# Mutating a minibinder against a putative pterin-4-alpha-carbinolamine dehydratase

The starting design is a 92-residue minibinder with no reliably predicted position on its target, a putative pterin-4-alpha-carbinolamine dehydratase from Azoarcus sp.

Target sequence: MLNELSTRKCTPCQGGMPALDRSEAERYLSQAPGWSLADNGSRIERHYSFRDYRSALRFVVDLSQLAEDEGHHPDISFGWGHATVSWQTKKIKGLHENDFIMAAKTDQIAGDGNGSA

Starting design: QGTWIIKSTDGHALVMARVRIGGRPRVFWVYFDPDGRRAEVITTEKIRVRSARLSATRDRARAVVRFEAGAEFEVRIRREGDEITARVRRLR

Predicted starting complex, target first:
């Protein structure tokens, strides 16, 4: 189902687990359109555009709160009208299902329009 | 207590402060404008600010934030060229 990943909660990632291989990562990516593989398939990244600075700032704040709630944190950069978000599971220096769960949730936060509380 | 700093090449800075309020871990943010010399305290609905005192210059911002639960914190942000640094200190 579309957005199925976005309803799931992150689970603890055990050290020593193998990272997802490219085939596995691409299967998850089909559920997170707009994200791309980066750094030899060890992370995923998406660029977002917003109408103005306030919209980008609100997105970054909401994403940061989500990251705290889930215990899994992205790398973020942002400015007037834009933000770039990158997910990776640092314990395994690669991709885990959690990264795609968070990517789907990131998209939901970015999809909230003006007036969402 | 700690800080996490998000900055852009445009000089905008958002500092996340991790603190304890009422015995619970909480986060709040202080934004620092690159050229407006303005600072802003940002919270979510999980905690409520009773008062905030803010000052900013081109290179520095200071926020003193008191929460309805009684805790009070000072966040100092400093811009040195391309670098942003910040500290959080509990006052009460």
């Amino acid at each position: 189902m579309l957005n199925e990943l976005s309803t799931r909660k992150c689970t603890p990632c055990q050290g020593g687990m193998p990272a997802l291989d490219r085939s596995e990562a691409e299967r998850y990516l089909s559920q997170a359109p707009g994200w791309s593989l980066a750094d030899n398939g060890s992370r995923i990244e998406r660029h977002y555009s917003f109408r103005d600075y306030r919209s980008a700032l609100r997105f970054v704040v909401d994403l940061s709160q989500l990251a705290e709630d889930e215990g899994h944190h992205p790398d973020i950069s942002f400015g007037w009208g834009h933000a770039t978000v990158s997910w990776q599971t640092k314990k395994i220096k690669g991709l885990h299902e959690n990264d795609f769960i968070m990517a789907a949730k990131t998209d939901q936060i970015a999809g909230d329009g003006n007036g969402s509380a | 207590q700690g800080t996490w700093i998000i900055k852009s090449t445009d000089g905008h800075a958002l500092v996340m402060a991790r603190v304890r309020i009422g015995g619970r871990p909480r986060v709040f943010w202080v934004y620092f404008d690159p050229d407006g010399r303005r600072a802003e305290v940002i919270t979510t609905e999980k905690i409520r600010v009773r008062s905030a005192r803010l000052s900013a210059t081109r290179d520095r911002a200071r926020a003193v934030v008191r929460f309805e639960a009684g805790a009070e914190f000072e966040v100092r942000i400093r811009r040195e060229g391309d670098e942003i640094t910040a500290r959080v200190r509990r006052l009460r």

All structures and outcomes here are computed, not measured. Each candidate mutates the baseline, the best binder so far, and is compared with it.

## Candidate 1

Asp10 sits in a binder loop and His12 on strand 2, neither with a known partner. What does Asp10Leu + His12Trp do?

The modelled interface deteriorates. The greasier side chains bring no settled pose, so contacts cannot explain why.

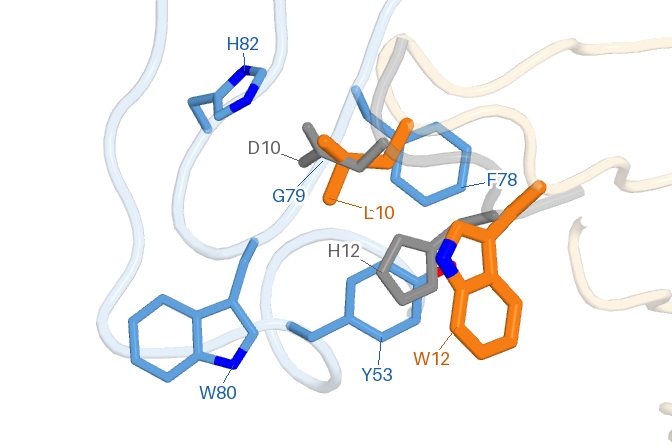
Asp10Leu + His12Trp beside target Tyr53, Phe78 and Trp80, with old side chains gray, new ones orange and target residues blue. Here and below, any dashes link polar atoms that lie close in one sampled model; the discussion ignores those that don't recur across predictions.

## Candidate 2

His12Val + Trp29Ile + Lys46Asn alters strand 2, strand 3 and a loop of the unplaced binder. How does it fare?

Trading two rings for branched side chains and removing a charge, it sees the modelled interface deteriorate. Placement stays uncertain.

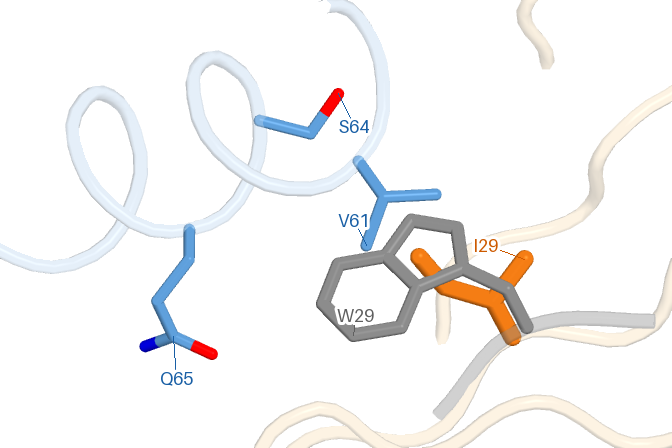
Trp29Ile beside target Val61, Ser64 and Gln65.

## Candidate 3

What follows when Trp4Gln + Ile6Ala trims two strand 1 hydrophobes whose partners are unknown?

The modelled interface deteriorates, again without a dependable pose. Lost nonpolar surface is one possible cause.

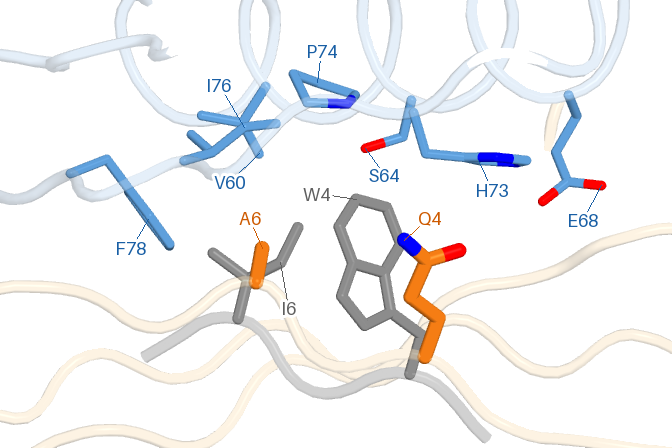
Trp4Gln + Ile6Ala beside target Val60, Ile76 and Phe78.

## Candidate 4

Trp29Gln + Glu40Leu + Lys46Thr removes a ring from strand 3 and charges from strand 4 and a loop, none with established contacts. What results?

The result is a deterioration of the modelled interface. No clear docking emerges to single out a culprit.

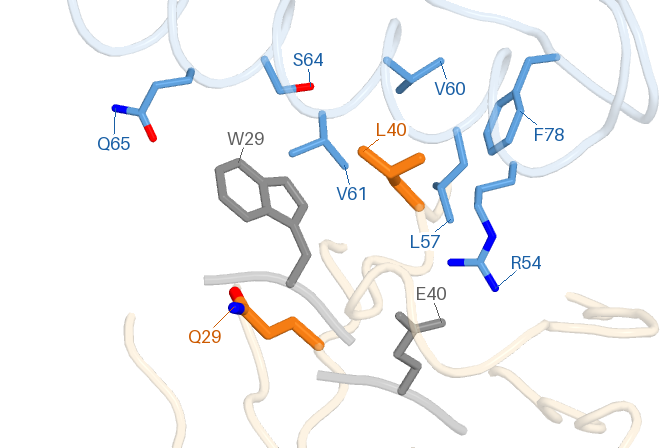
Trp29Gln + Glu40Leu beside target Arg54, Leu57 and Val61.

## Candidate 5

With the binder still unplaced, Lys7Arg + Glu40Asp + Ile42Tyr preserves charges on strands 1 and 4 and adds a ring to strand 4. Does it matter?

It does: the modelled interface deteriorates, though the pose is too uncertain to show why.

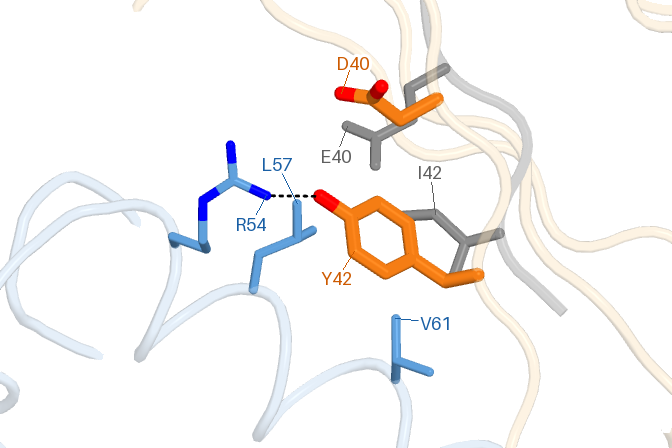
Glu40Asp + Ile42Tyr beside target Arg54, Leu57 and Val61.

## Candidate 6

Asp10Ser + Arg18Gln + Ile42Glu neutralizes loop and strand 2 residues and charges strand 4, all without defined partners. What is the effect?

Redistributing charge this way makes the modelled interface deteriorate, and no trustworthy contacts appear.

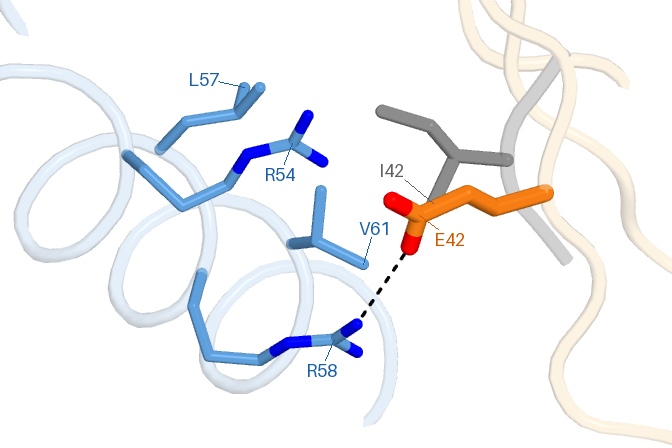
Ile42Glu beside target Arg54, Leu57, Arg58 and Val61.

## Candidate 7

On strand 3, whose contacts are unresolved, Val27Tyr + Trp29Gln shifts the aromatic ring two positions along. How does the model respond?

The modelled interface deteriorates, with no firm pose to suggest a reason.

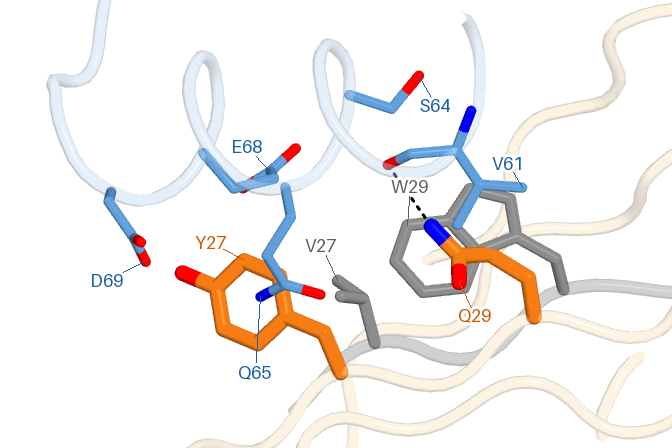
Val27Tyr + Trp29Gln beside target Val61, Gln65 and Glu68.

## Candidate 8

What about His12Leu + Leu14Ser, which moves a leucine along strand 2 between sites without known partners?

Here the modelled interface deteriorates and docking remains unsettled. Serine offers less nonpolar surface, but its effect is not isolated.

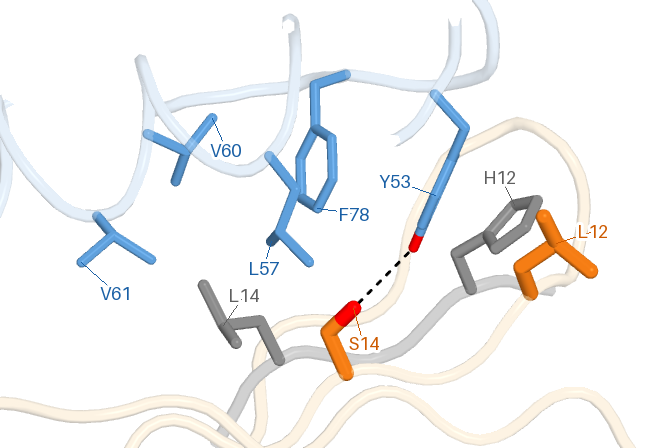
His12Leu + Leu14Ser beside target Tyr53, Leu57 and Val60.

## Candidate 9

Ile42Thr + Thr44Val makes strand 4 more polar and the next loop less so, at sites with no assigned contacts. What happens?

A deterioration of the modelled interface follows. The binder still lacks a definite position, and the starting design remains the baseline.

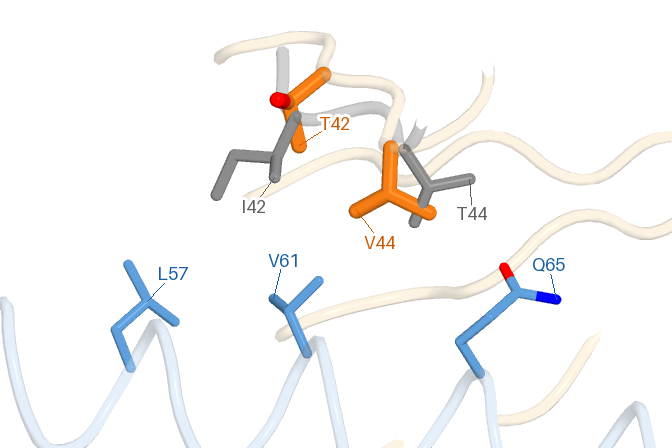
Ile42Thr + Thr44Val beside target Leu57, Val61 and Gln65.

## Candidate 10

Trp29Phe + Tyr31His puts smaller rings at two strand 3 sites with no established partners. What comes of it?

The modelled interface improves greatly, and this becomes the baseline. A definite pose appears: Phe29 rests against target Val61 and Ser64, while His31 touches target Leu57 and Tyr53, hydrogen bonding to the latter.

Smaller rings may let the binder's sheet lie close against the target helix while still covering its nonpolar side chains. The two mutations share the credit.

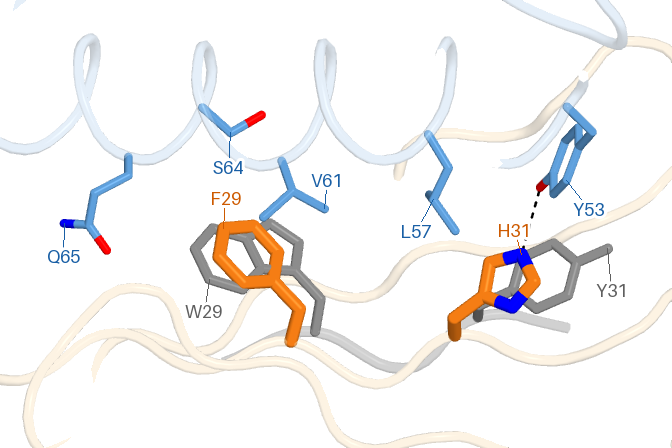
Trp29Phe + Tyr31His beside target Tyr53, Leu57, Val61 and Ser64.

## Candidate 11

On binder strand 1, Lys7 grazes target Phe78 and Ser8 lies against it. On strand 2, Met16 contacts target Ser64 and Glu68. What does Lys7Tyr + Ser8Asp + Met16Leu do?

The modelled interface deteriorates sharply. Tyr7 still only grazes Phe78, Asp8 meets Phe78 and target Gly79, and Leu16 hardly reaches methionine's partners. Binder Thr9 loses its backbone hydrogen bond to Phe78. A charge beside that ring may disturb the strand pairing, and leucine's shorter reach could add to the damage.

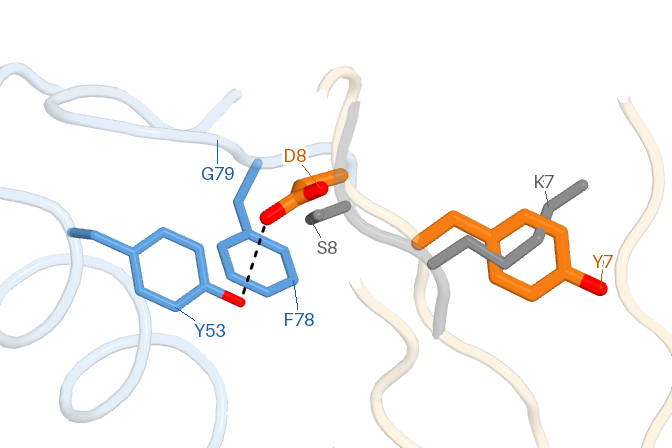
Lys7Tyr + Ser8Asp beside target Tyr53, Phe78 and Gly79.

## Candidate 12

Binder Leu14 covers target Leu57 and Val61. Loop residue Glu45 hydrogen bonds to target Gln65 but lies near the like-charged target Asp69. How does Leu14Met + Glu45Gln fare?

There is a large deterioration in the modelled interface, and the pose becomes unreliable again. Glutamine should relieve the repulsion, so flexible methionine fitting the hydrophobic patch poorly is a plausible cause, though it is not tested alone.

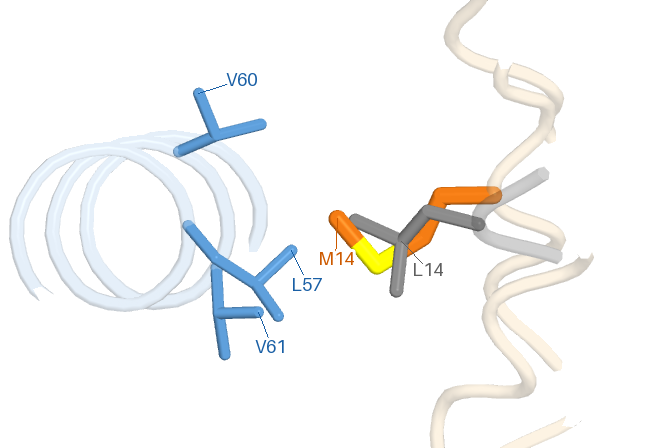
Leu14Met beside target Leu57, Val60 and Val61.

## Candidate 13

Binder Ile6 nestles against target Val60 and Phe78, and Val27 against target Glu68. What results from Ile6Val + Val27Phe?

The modelled interface deteriorates markedly. Val6 keeps both partners, Phe27 reaches target Gln65 as well as Glu68, and binder His12 gains a hydrogen bond to target Tyr53, while Met16 loses target Ser64. These contacts do not explain so large a setback; looser packing at 6 or crowding at 27 might.

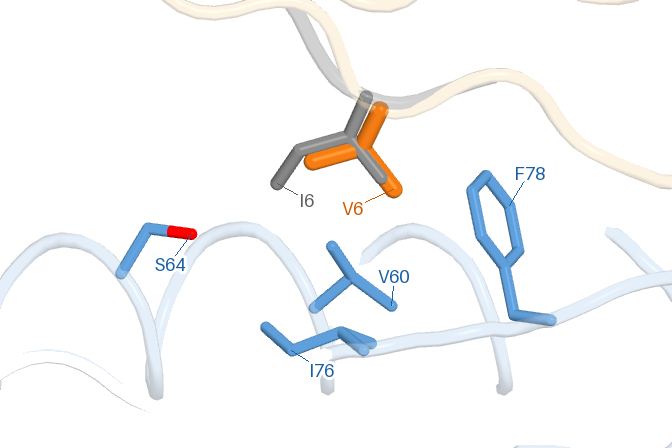
Ile6Val beside target Val60, Ile76 and Phe78.

## Candidate 14

Neither binder Ile5, on strand 1, nor Gly22, in a loop, touches the target consistently. Does Ile5Val + Gly22Asp change anything?

Yes, the modelled interface improves, and both mutations enter the baseline. Neither new residue makes a lasting contact, but neighbouring Ile6 now reaches target Ile76. The benefit is probably indirect, perhaps a small adjustment of the binder's fold.

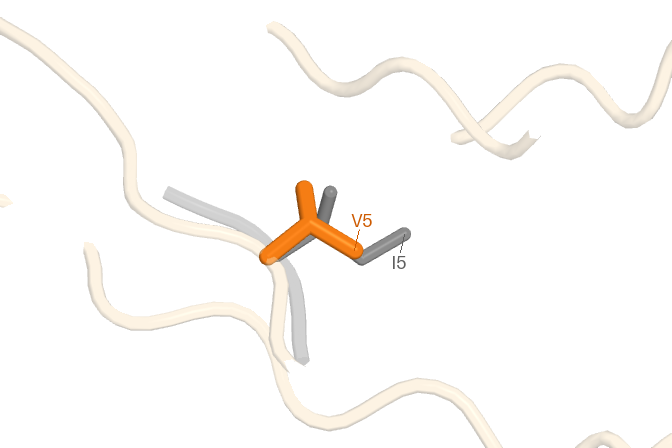
Ile5Val, with no target residue near enough to draw.

## Candidate 15

Binder Trp4 lies against target Ser64, His73, Pro74 and Ile76. In this baseline, Arg38 on strand 4 and Glu45 have no persistent partners. What follows from Trp4His + Arg38Glu + Glu45Gly?

The modelled interface improves, and all three are carried forward, although none of the new residues holds a steady contact. Hydrogen bonds form elsewhere: binder Thr9 to target His82, Asp10 to the backbone of target Trp80, and His12 to target Tyr53. Binder Ile6 lets go of Ile76, and Met16 of Ser64.

Removing the bulky tryptophan may let the binder settle toward the target's Trp80 loop, but the other mutations could equally contribute.

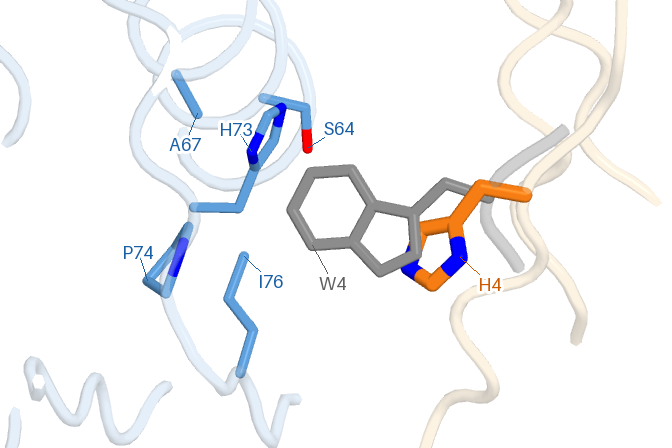
Trp4His beside target Ser64, His73, Pro74 and Ile76.

## Candidate 16

Binder His31 hydrogen bonds to target Tyr53 and touches Leu57. Lys46 lies along target Gln65 and forms a salt bridge with Asp69. What is the effect of His31Val + Lys46Trp?

The modelled interface deteriorates severely. Val31 retains only Leu57, and Trp46 finds no stable partner. Binder Ile6 also loses target Val60, and Asp10 its bond to target Trp80. Neither replacement can reproduce the original polar interaction, so the binder probably loses anchors at both ends of the helix.

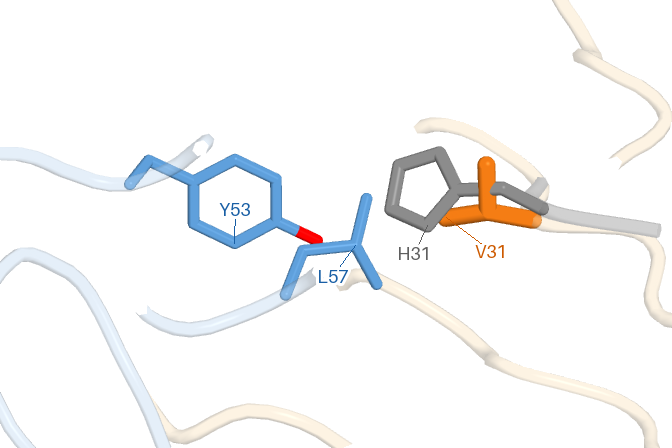
His31Val beside target Tyr53 and Leu57.

## Candidate 17

Binder Thr9 pairs backbones with target Phe78 and makes further hydrogen bonds to that backbone and to target His82. Met16 touches target Glu68. How does Thr9Val + Met16Tyr compare?

With these changes the modelled interface deteriorates. Val9 keeps the backbone pairing and touches Phe78 and His82 but, lacking a hydroxyl, loses the other bonds. Tyr16 adds contact with target Ser64 and a hydrogen bond to Glu68. Those gains may not repay the lost hydroxyl, or tyrosine may itself fit less well.

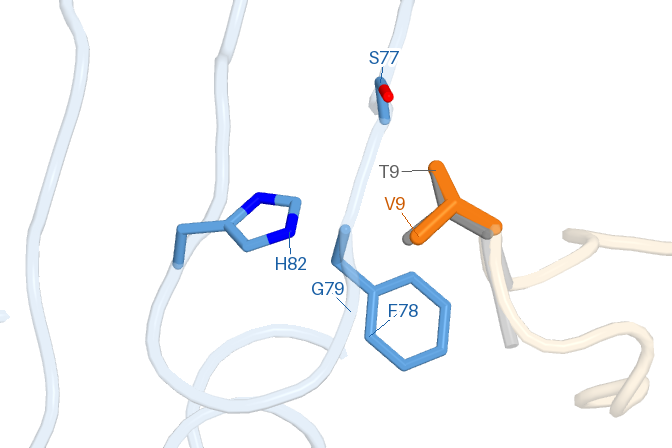
Thr9Val beside target Phe78, Gly79 and His82.

## Candidate 18

On binder strand 4, Glu40 forms a salt bridge with target Arg54, and Ile42 covers target Leu57 and Val61. What does Glu40Lys + Ile42Tyr do?

The modelled interface deteriorates, so the baseline stands. Tyr42 keeps isoleucine's partners, while Lys40 puts a positive charge beside Arg54. Replacing attraction with repulsion is the likeliest reason, although tyrosine may share the blame.

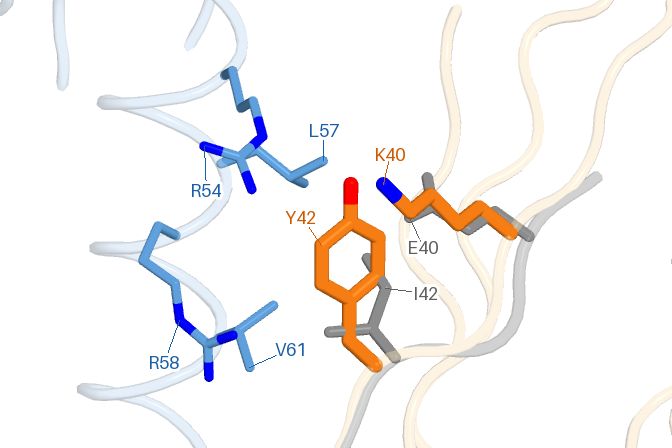
Glu40Lys + Ile42Tyr beside target Arg54, Leu57 and Val61.

## What the predictions favor

Candidate 15 is the best overall, with a confidently modelled interface greatly improved over the start. It carries Trp4His + Ile5Val + Gly22Asp + Trp29Phe + Tyr31His + Arg38Glu + Glu45Gly.

Final design: QGTHVIKSTDGHALVMARVRIDGRPRVFFVHFDPDGREAEVITTGKIRVRSARLSATRDRARAVVRFEAGAEFEVRIRREGDEITARVRRLR

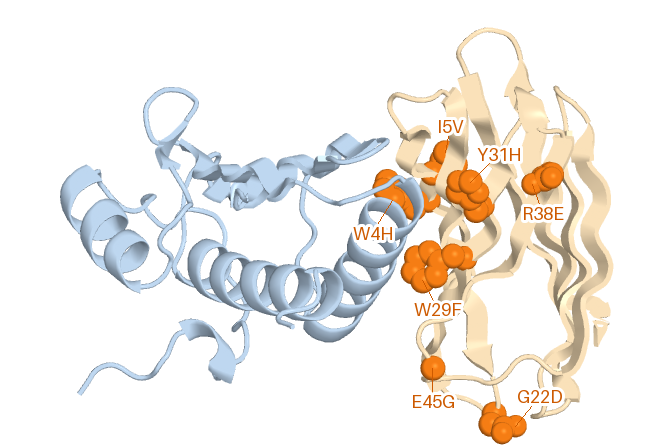
The final complex, with the target pale blue, the binder pale orange and side chains that differ from the start as orange spheres.

The predictions favor a sheet that covers target Leu57, Val60, Val61 and Phe78 with moderately sized hydrophobes: binder Ile6, Leu14, Phe29 and Ile42. Beside them, histidines at binder positions 12 and 31 both pack and hydrogen bond with target Tyr53. Small, neutral Ser8 leads into Thr9, which bonds to the target's Phe78 backbone and His82, and Asp10, which bonds to its Trp80 backbone.

Around this core, the favored charges are complementary: binder Glu40 for target Arg54, Arg18 for Glu68, and Lys46 for Asp69. Binder Thr44 hydrogen bonds to target Gln65, and Met16 and Val27 rest against Glu68.

Because mutations always come in groups, the cautions are inferences. The predictions argue against the original large rings at binder positions 29 and 31 together, a charge at 8, a positive residue at 40, and hydrophobes replacing the polar anchors at 9, 31 and 46. They also give no support to adding aromatic bulk at 16, 27 or 42, even where it touches more of the target.